Supplementary Note: Sequential mutation of a nanobody modelled on a bacterial TIGR03067 domain-containing protein

The surface considered here is a patch of strands and adjoining loops on a TIGR03067 domain-containing protein from Bacteria. It mixes aromatic and small nonpolar side chains with asparagines and charged residues. The binder was a nanobody whose three CDR loops, with some framework residues, covered this patch. All structures and outcomes below were computed, not measured: each effect was inferred by comparing how a prediction model scored the interfaces. Mutations were tried in turn on the best design so far, called the baseline. Numbering runs sequentially along each chain.

Target sequence: MTASAFAQSAGPLTGTWTGDWGPSPTDRNNVTVELKWDGKSLTGTVNPGPNAVALQKSTFDAKTGAVHMEADAKSYGGRTVHYLIDGKVSGNTMTGSWNHDNRKGDFKITKK

Starting nanobody sequence: QVQLQESGGGLVQAGGSLRLSCTYSGQIDYEVNMGWFRQAPGKERETVATIKDPFISIQYADAVKGRFTISRDNAKDTVYLEMNSLKPEDTAVYYCASFRRVGGRILDPNWGQGTQVTVSS

Folding the sequences together gives this model.
């Protein structure tokens, strides 16, 4: 029995993840990410509800715990910004970084 | 530096409604918080509602939940506070601000000039 057969239909990623993100330790914002993993495809939504943002691209490497996510978000002045988000899952915790237009920061979210 | 201008305050009877507007200009960070705060005579300024961009996240003070709605219009660079079912205790000067946040703590607020809301009984 291999680890890949173990995780085919529902993985450790499926669920609601909460935490924070920001450009520095003194500039943080709460975030909720809803993820679904079916053994092949990762999909997700940032801040579910009336203002939710769907992930445009999301991948998970079950062997390494690596997660890559991308999203477009609306911002002040009507600007659209494209976020590149890279994380690593360990247990019920994902940590990583975000980047757009060379502005960067980190995040930490936990599954309940 | 972001410049903020509030409008829409006034006198209204209890049970009435008002809509406040906060127009902002200047360079604004992509990850900044905006919000509405209020200060009644003899009281400390308190948070009413906040909105975070991008990845919108909204928070309300308990005293206004279900009655007030914060929203924004990105094309107009404006944050709104829709106030319904107004009560005399909502009487205050209302301030728009931009700010940073760590946990629940508000840091380095940049205040507008304020707009008076008066609710008569």
């Amino acid at each position: 029995m291999t680890a890949s057969a173990f995780a085919q239909s529902a993985g450790p990623l499926t669920g609601t993840w909460t935490g924070d993100w920001g450009p520095s330790p003194t500039d943080r914002n709460n975030v909720t990410v809803e993820l679904k993993w079916d053994g092949k495809s990762l999909t997700g939504t940032v801040n579910p509800g009336p203002n939710a943002v769907a992930l445009q691209k999301s991948t998970f490497d079950a062997k390494t715990g690596a997660v890559h996510m991308e999203a477009d978000a609306k911002s002040y002045g009507g600007r659209t910004v494209h976020y590149l988000i890279d994380g690593k899952v360990s247990g019920n915790t994902m940590t990583g970084s975000w980047n757009h237009d060379n502005r960067k920061g980190d995040f930490k979210i936990t599954k309940k | 530096q972001v410049q903020l201008q509030e409008s829409g305050g006034g006198l209204v009877q209890a049970g009435g409604s008002l809509r406040l507007s906060c127009t902002y200009s200047g360079q604004i960070d992509y990850e900044v918080n905006m919000g509405w705060f209020r200060q009644a005579p003899g009281k400390e300024r308190e948070t009413v509602a906040t909105i975070k961009d991008p990845f919108i996240s909204i928070q309300y003070a308990d005293a206004v939940k279900g009655r007030f709605t914060i929203s924004r219009d990105n094309a107009k660079d404006t944050v709104y506070l829709e106030m319904n079912s107004l009560k005399p205790e909502d009487t205050a000067v209302y301030y728009c601000a931009s700010f940073r946040r760590v946990g629940g703590r508000i840091l380095d607020p940049n205040w507008g000039q304020g707009t008076q809301v008066t609710v008569s009984s």

In the starting model, F55 of CDR2 lay among the target's W21, V46, V53, A71, A73 and Y83. Its neighbor P54 touched A73 and Y83, and I56 touched N51. In CDR1, E31 formed a salt bridge with the target's R103, and Y30 lay against V81 and H100. In CDR3, R100 and R101 met the loop containing T26, D27 and R28.

1. Variant 1 carried the mutation I56G in CDR2, and its predicted affinity fell sharply. In the baseline, I56 touched the target's N51 and its backbone hydrogen-bonded to N47. With G56, the model gave no placement of this residue that could be trusted. Glycine has no side chain to offer a nonpolar contact, which probably contributed to the loss. The baseline was retained.

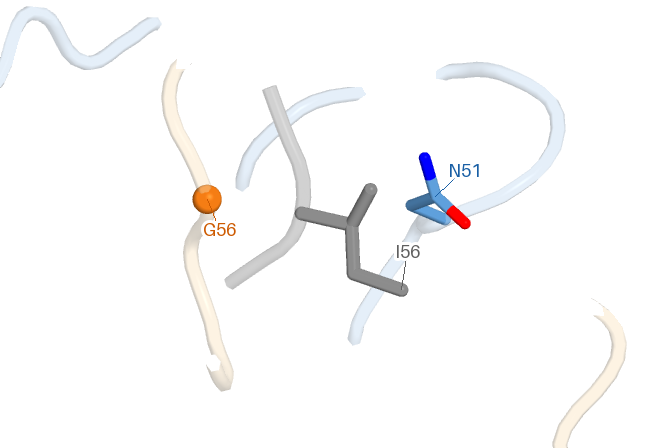
Close-up of I56G with the target's N51; the old side chain is gray, the new one orange and the target's residue blue. The close-ups each come from a single predicted structure, whose polar contacts are dashed; the discussion ignores those that don't recur across predictions.

2. Variant 2 combined Y30D and N33R in CDR1 with P54A in CDR2, and predicted affinity rose. Y30 had touched the target's V81 and H100, whereas D30 formed a salt bridge with R79. R33 replaced a hydrogen bond to N29 with light contact to D27 and N29, and A54 kept only a slight contact with K74. The binder also shifted, bringing I56 against W21 and Y83 and pairing the backbone of I58 with that of N30, while E31 lost its contacts with W21, Y83 and W98. The opposite charges of D30 and R79 may have helped, but the three mutations were not separated. This variant became the baseline.

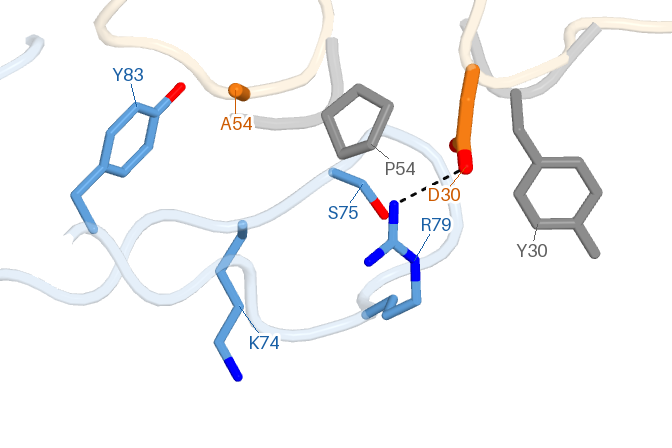
Close-up of Y30D and P54A with the target's K74, S75, R79 and Y83, the old binder laid onto the new pose.

3. Variant 3 paired K52R with S57N, both in CDR2, and predicted affinity was essentially unchanged. Both K52 and R52 placed a positive charge near the target's R103, itself positive. S57 had only grazed W21, N29 and Y83, while N57 made a firmer contact with W21. Since K52R preserved the charge, a small effect there would be unsurprising. The baseline stayed as it was.

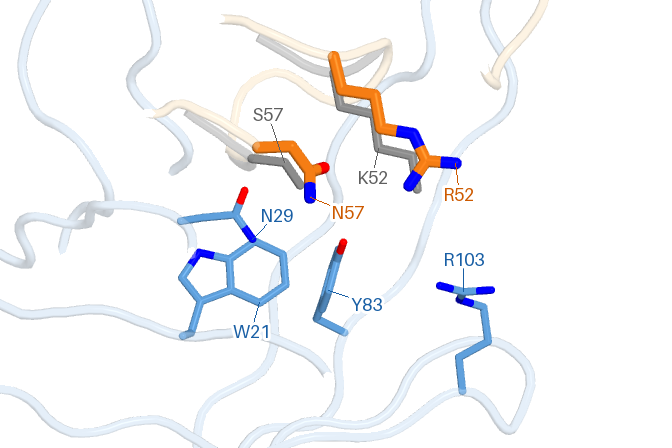
Close-up of S57N and K52R with the target's W21, N29, Y83 and R103.

4. Variant 4 brought together A54L, F55L and I58T in CDR2, and was expected to hurt binding. L54 gained contacts with the target's S75, V81, Y83 and H100, and L55 reached W21, V46, V53 and Y83, where F55 had only grazed N51 and K74. Against this, T58 lost the backbone pairing with N30 and most of its contact with N51, and I56 left W21 and Y83. The losses around 56 and 58 may have outweighed the new nonpolar contacts, though no single mutation can be blamed. The baseline was kept.

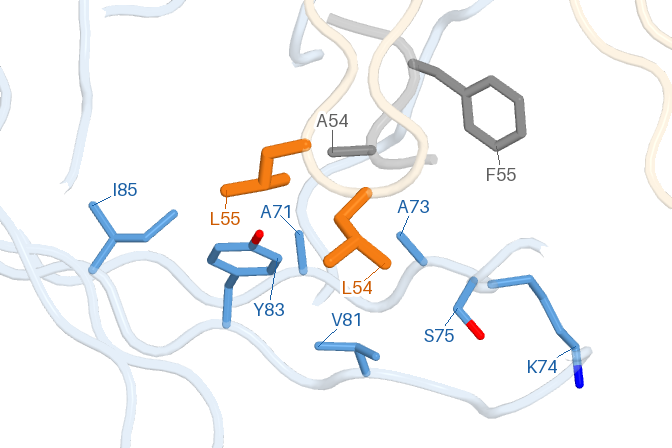
Close-up of F55L and A54L with the target's A71, A73, K74, S75, V81, Y83 and I85, the old binder laid onto the new pose.

5. Variant 5 joined D53L to I58T, again in CDR2, with no clear change in predicted affinity. L53 touched the target's Y76, where D53 had touched S75. T58 kept its backbone pairing with N30 but gave up contact with N51, and I56 lost W21. New contacts from A54 to S75 and from F55 to V81 may have offset these losses. The baseline did not change.

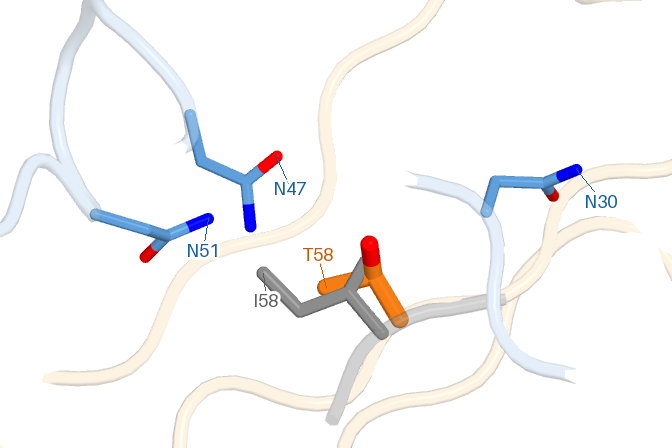
Close-up of I58T with the target's N30, N47 and N51.

6. Variant 6 tested D53Y alone, and predicted affinity held level. This CDR2 residue touched the target's S75 both before and after the mutation. The larger aromatic ring of Y53 added no steady contact, which is consistent with the flat result. The baseline stood.

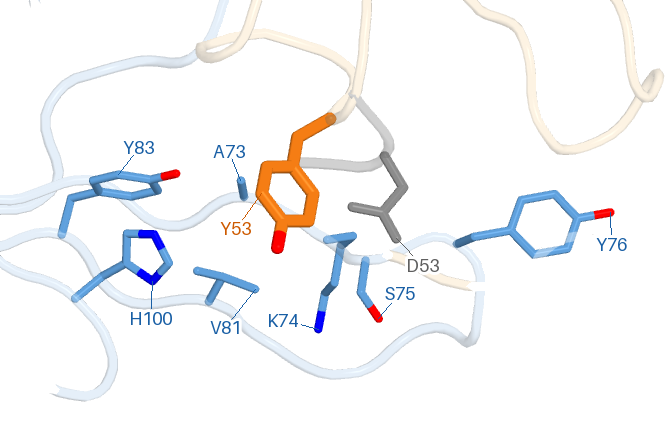
Close-up of D53Y with the target's A73, K74, S75, Y76, V81, Y83 and H100.

7. Variant 7 tested I58F alone in CDR2, and a large drop in affinity was predicted. F58 kept the backbone pairing with the target's N30 and the contact with N51, and even added N47. The contacts therefore do not explain the fall; the bulk of the aromatic ring may simply have suited this position poorly. The baseline was retained.

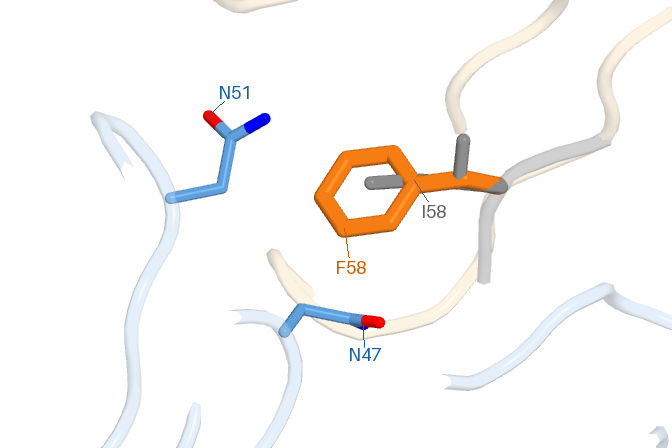
Close-up of I58F with the target's N47 and N51.

8. Variant 8 combined E31I in CDR1 with I56M and I58H in CDR2, and predicted affinity fell. E31 had formed a salt bridge with the target's R103; I31 touched Y76 instead. M56 contacted N51 rather than W21 and Y83, and H58 only brushed N30 and N51. The binder shifted, and new backbone hydrogen bonds from M34 and I51 to Y76 did not rescue the result. Loss of the charge pair with R103 may have contributed, alongside the changes in CDR2. The baseline remained in place.

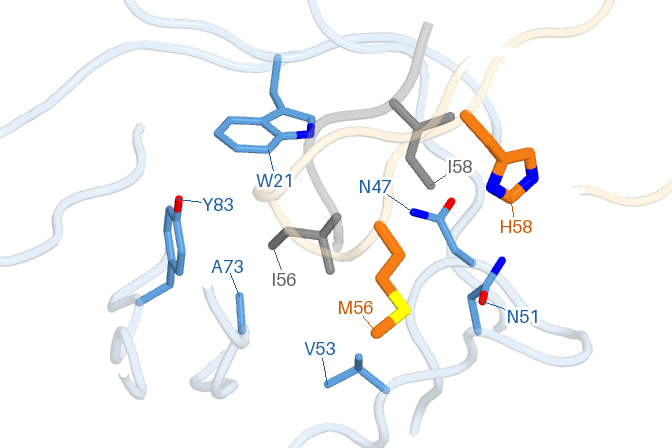
Close-up of I56M and I58H with the target's W21, N47, N51, V53, A73 and Y83.

9. Variant 9 carried F55L, S57R and I58W in CDR2, and was expected to weaken binding. L55 touched the target's V53 and made a backbone hydrogen bond to N47. R57 lay against W21 and N29 and hydrogen-bonded to H100. W58 kept its backbone pairing with N30 but exchanged N51 for N47. The added contacts do not account for the decline; the large ring at 58 is one possible cause. The baseline was not replaced.

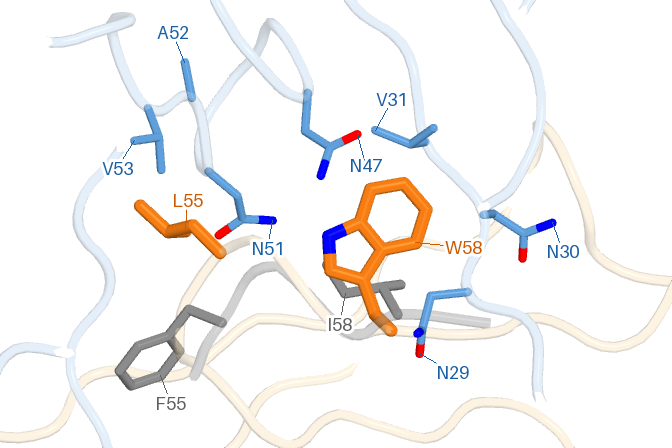
Close-up of F55L and I58W with the target's N29, N30, V31, N47, N51, A52 and V53.

10. Variant 10 paired I56A with I58T in CDR2, and predicted affinity declined. A56 lost the target's W21 and Y83 and touched N51 instead, while T58 kept the backbone pairing with N30 but not the contact with N51. Framework residues Y60, T69 and S71 also lost contacts with N30 or P50. New contacts from E31, R33 and K52 did not compensate. Alanine is probably too small to replace the nonpolar contact made by isoleucine. The baseline was kept.

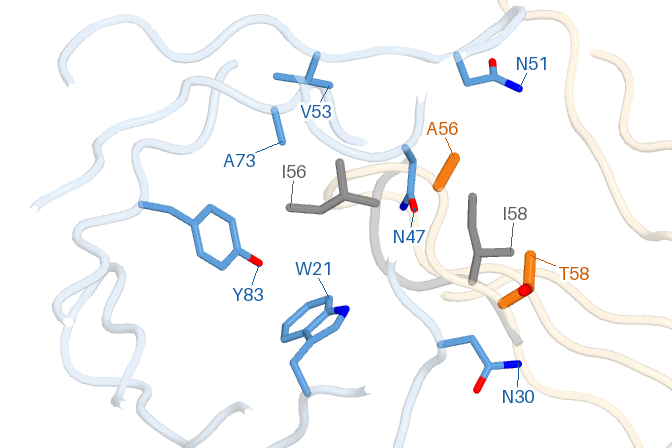
Close-up of I56A and I58T with the target's W21, N30, N47, N51, V53, A73 and Y83.

11. Variant 11 combined A54L in CDR2 with V102R in CDR3, and predicted affinity improved. A54 had only grazed the target's K74, whereas L54 touched S75 and V81. Neither V102 nor R102 held a steady contact. Elsewhere, D53 formed a salt bridge with R79, and the backbone of F55 paired with that of K74. The larger nonpolar side chain at 54 may have helped, although V102R was not tested separately. This variant became the new baseline.

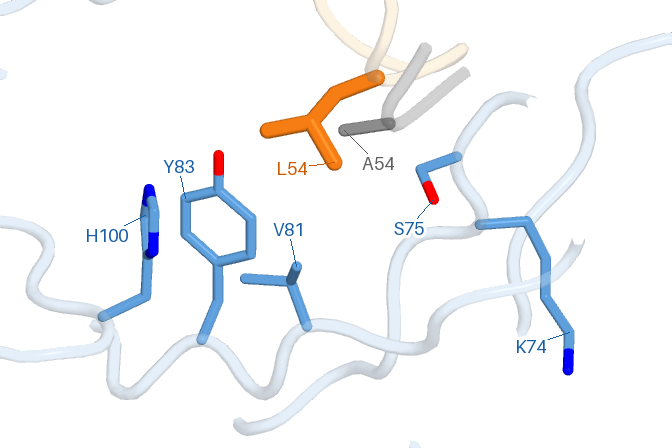
Close-up of A54L with the target's K74, S75, V81, Y83 and H100.

12. Variant 12 joined I56V to I58G in CDR2, and predicted affinity dropped steeply. I56 had touched the target's W21, A73 and Y83; V56 touched only N29. G58 lost both the backbone pairing with N30 and the contact with N51. As the binder shifted, D53 gave up its salt bridge with R79 and its backbone pairing with Y76, although D30 took up a salt bridge with R79. Less nonpolar side chain at both positions probably weakened the contact. The baseline stood.

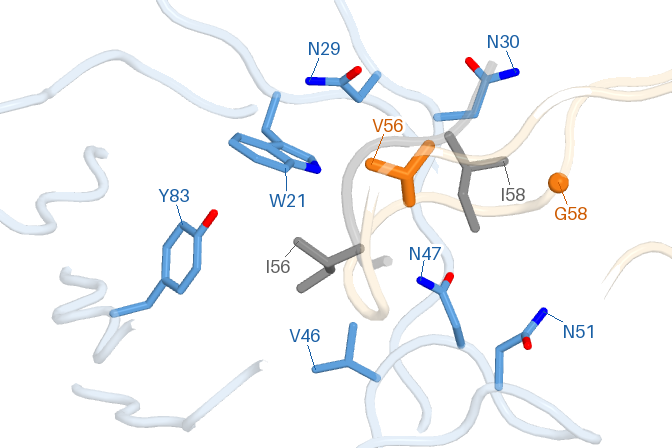
Close-up of I56V and I58G with the target's W21, N29, N30, V46, N47, N51 and Y83.

13. Variant 13 combined I58T in CDR2 with R102V in CDR3, and a large loss of affinity was predicted. T58 lost the backbone pairing with the target's N30 and only brushed N51, while V102 gained contact with T26. The binder moved, and the backbone pairings of D53 with Y76 and of F55 with K74 disappeared. New salt bridges from D29 to R103 and from D30 to R79 did not offset this. The two mutations cannot be separated, and I58T had accompanied no change in variant 5. The baseline was retained.

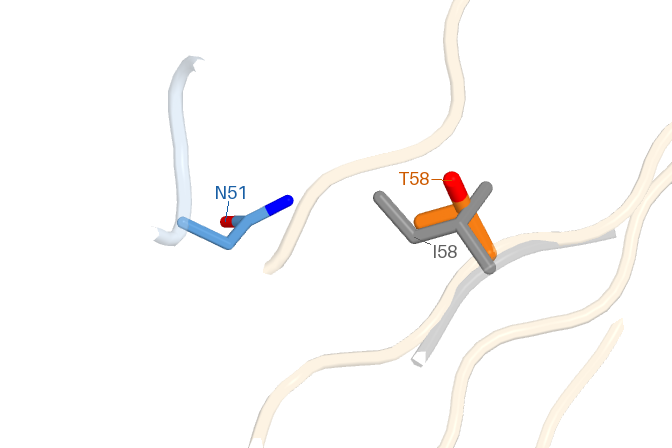
Close-up of I58T with the target's N51, the old binder laid onto the new pose.

14. Variant 14 paired E31D in CDR1 with L54I in CDR2, and predicted affinity rose. Neither E31 nor D31 held a steady contact with the target. I54 kept V81 and exchanged S75 for Y83, and F55 gained contact with K74. Some contacts were lost, including that of I58 with N51. The different shape of isoleucine may have suited the nonpolar surface at V81 and Y83, but the contribution of E31D is unknown. This variant was carried forward as the baseline.

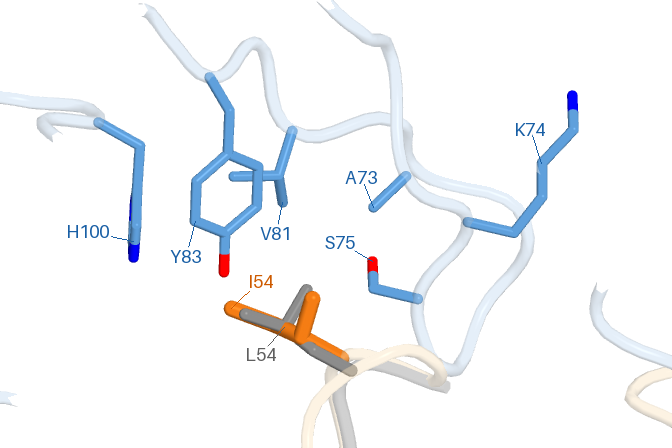
Close-up of L54I with the target's A73, K74, S75, V81, Y83 and H100.

15. Variant 15 combined F55L in CDR2 with G104K in CDR3, and predicted affinity fell heavily. F55 had touched the target's K74, S75 and Y76 and paired its backbone with K74; L55 moved to V46, A71 and Y83. K104 only grazed T26. The binder shifted, costing the backbone pairing of D53 with Y76. Loss of the aromatic contact with Y76 may have mattered, though G104K was changed too. The baseline did not change.

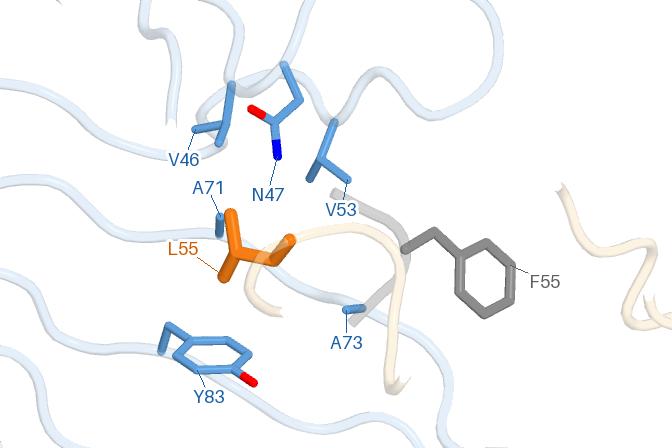
Close-up of F55L with the target's V46, N47, V53, A71, A73 and Y83, the old binder laid onto the new pose.

16. Variant 16 carried V32A in CDR1 with I54L and F55L in CDR2, and was expected to hurt binding badly. L54 touched the target's A73, S75, V81 and Y83, more residues than I54 had. L55, however, left K74, S75 and Y76 for W21, V46 and Y83, and I56 lost W21 and A73. A32 only brushed Y76. Leucine at 55 may have displaced I56 from nonpolar surface, but the mutations were not isolated. The baseline was kept.

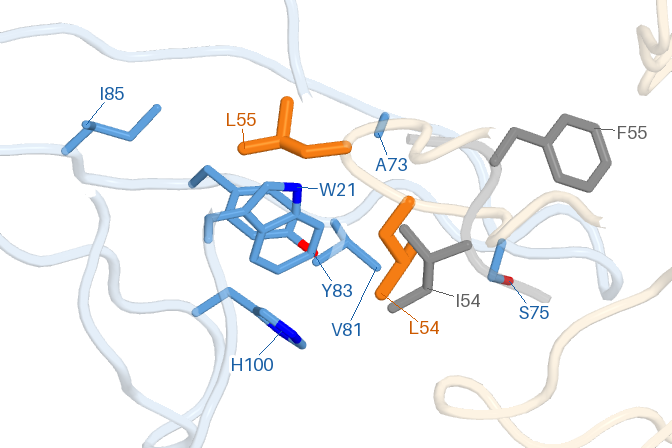
Close-up of I54L and F55L with the target's W21, A73, S75, V81, Y83, I85 and H100.

17. Variant 17 joined I56L in CDR2 to G104H in CDR3, and predicted affinity was far lower. L56 kept the target's W21 and Y83 but lost A73, and H104 only grazed T26. F55 lost its backbone pairing with K74 and its contacts with S75 and Y76. D30 gained bonds to S75 and R79 without rescuing the design. Leucine's different shape may have fitted less well at 56, although G104H could also have contributed. The baseline remained.

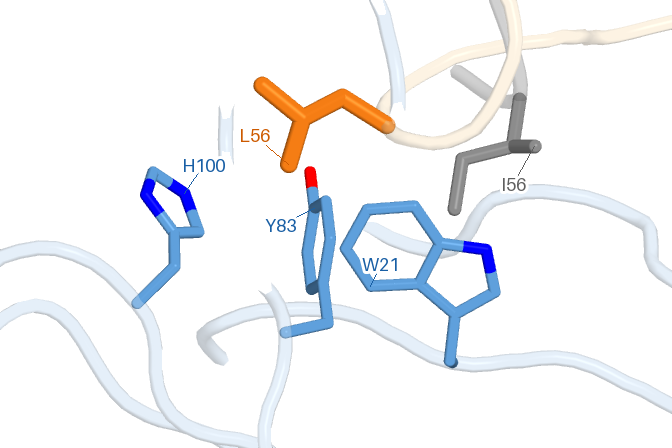
Close-up of I56L with the target's W21, Y83 and H100, the old binder laid onto the new pose.

18. Variant 18 tested D53S alone in CDR2, and predicted affinity increased. D53 had held a salt bridge with the target's R79. S53 gave that up but kept the backbone pairing with Y76, touched its side chain and added a backbone hydrogen bond to S75. D30 also gained hydrogen bonds and contact with Y76. A small, uncharged side chain may have suited this close approach to the strand. This variant became the baseline.

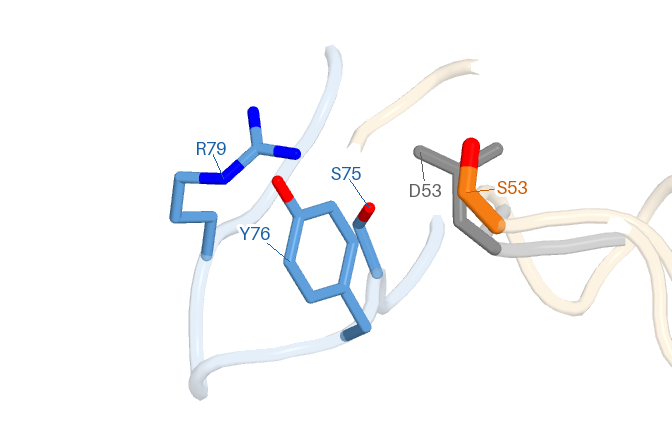
Close-up of D53S with the target's S75, Y76 and R79.

19. Variant 19 combined V32A in CDR1 with S53D and I54L in CDR2, and a large fall in affinity was predicted. D53 kept the backbone pairing with the target's Y76 but lost its other contacts there and at S75. L54 exchanged Y83 and H100 for S75, and D30 lost its bonds to Y76. Neither V32 nor A32 held a steady contact. Restoring a negative charge at 53, close to D30, may have disturbed that region, but the effects were not separated. The baseline was retained.

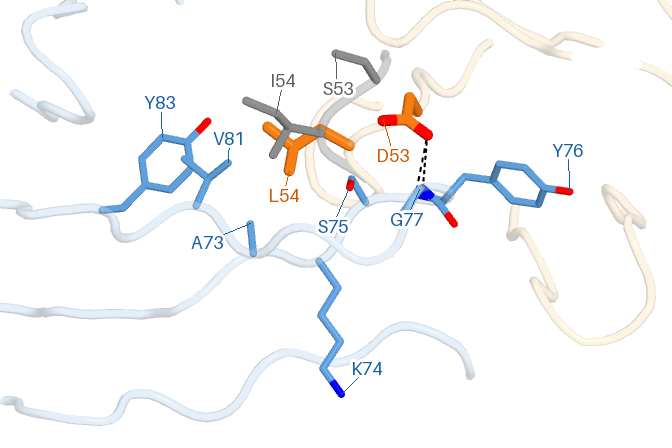
Close-up of I54L and S53D with the target's A73, K74, S75, Y76, G77, V81 and Y83.

The best design overall was therefore variant 18, with a predicted affinity far above that of the starting nanobody. It differed from the start by Y30D, E31D, N33R, D53S, P54I and V102R.

Final nanobody sequence: QVQLQESGGGLVQAGGSLRLSCTYSGQIDDDVRMGWFRQAPGKERETVATIKSIFISIQYADAVKGRFTISRDNAKDTVYLEMNSLKPEDTAVYYCASFRRRGGRILDPNWGQGTQVTVSS

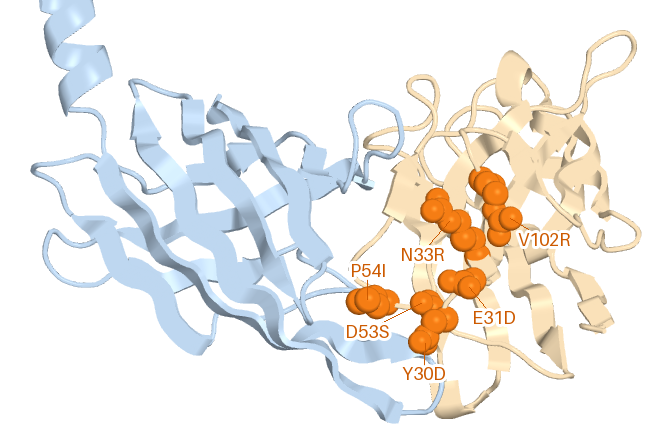
The whole final complex, with the target pale blue, the binder pale orange and the side chains that differ from the start shown as orange spheres.

For this target, the predictions favored a binder whose CDR2 carried the center of the interface. Position 56 called for isoleucine, set among W21, V46, V53, A73 and Y83: every replacement accompanied a fall, though only glycine was tested alone. Position 54 favored a nonpolar side chain against V81, Y83 and H100, with isoleucine in the best design. Phenylalanine at 55 was the safer choice beside K74, S75 and Y76, since leucine appeared only in declining variants, always with other mutations. Position 58 favored isoleucine near N30 and N51. Phenylalanine alone was costly there, while threonine gave mixed results in combination.

At 53, small, polar serine was favored beside S75 and Y76; tyrosine alone gave no gain in an earlier baseline. In CDR1, aspartate at 30 suited R79 and Y76, and positive charges at 33 and 52 lay near D27 in the final model, although the mutations at 30 and 33 were never isolated. The gains that included E31D and V102R cannot be credited to those positions, which showed no steady contact when changed. The predictions advised against trimming I56 or placing a large aromatic ring at 58. They also urged caution with V32A and with lysine or histidine at 104, which appeared only in variants with large predicted losses, never alone.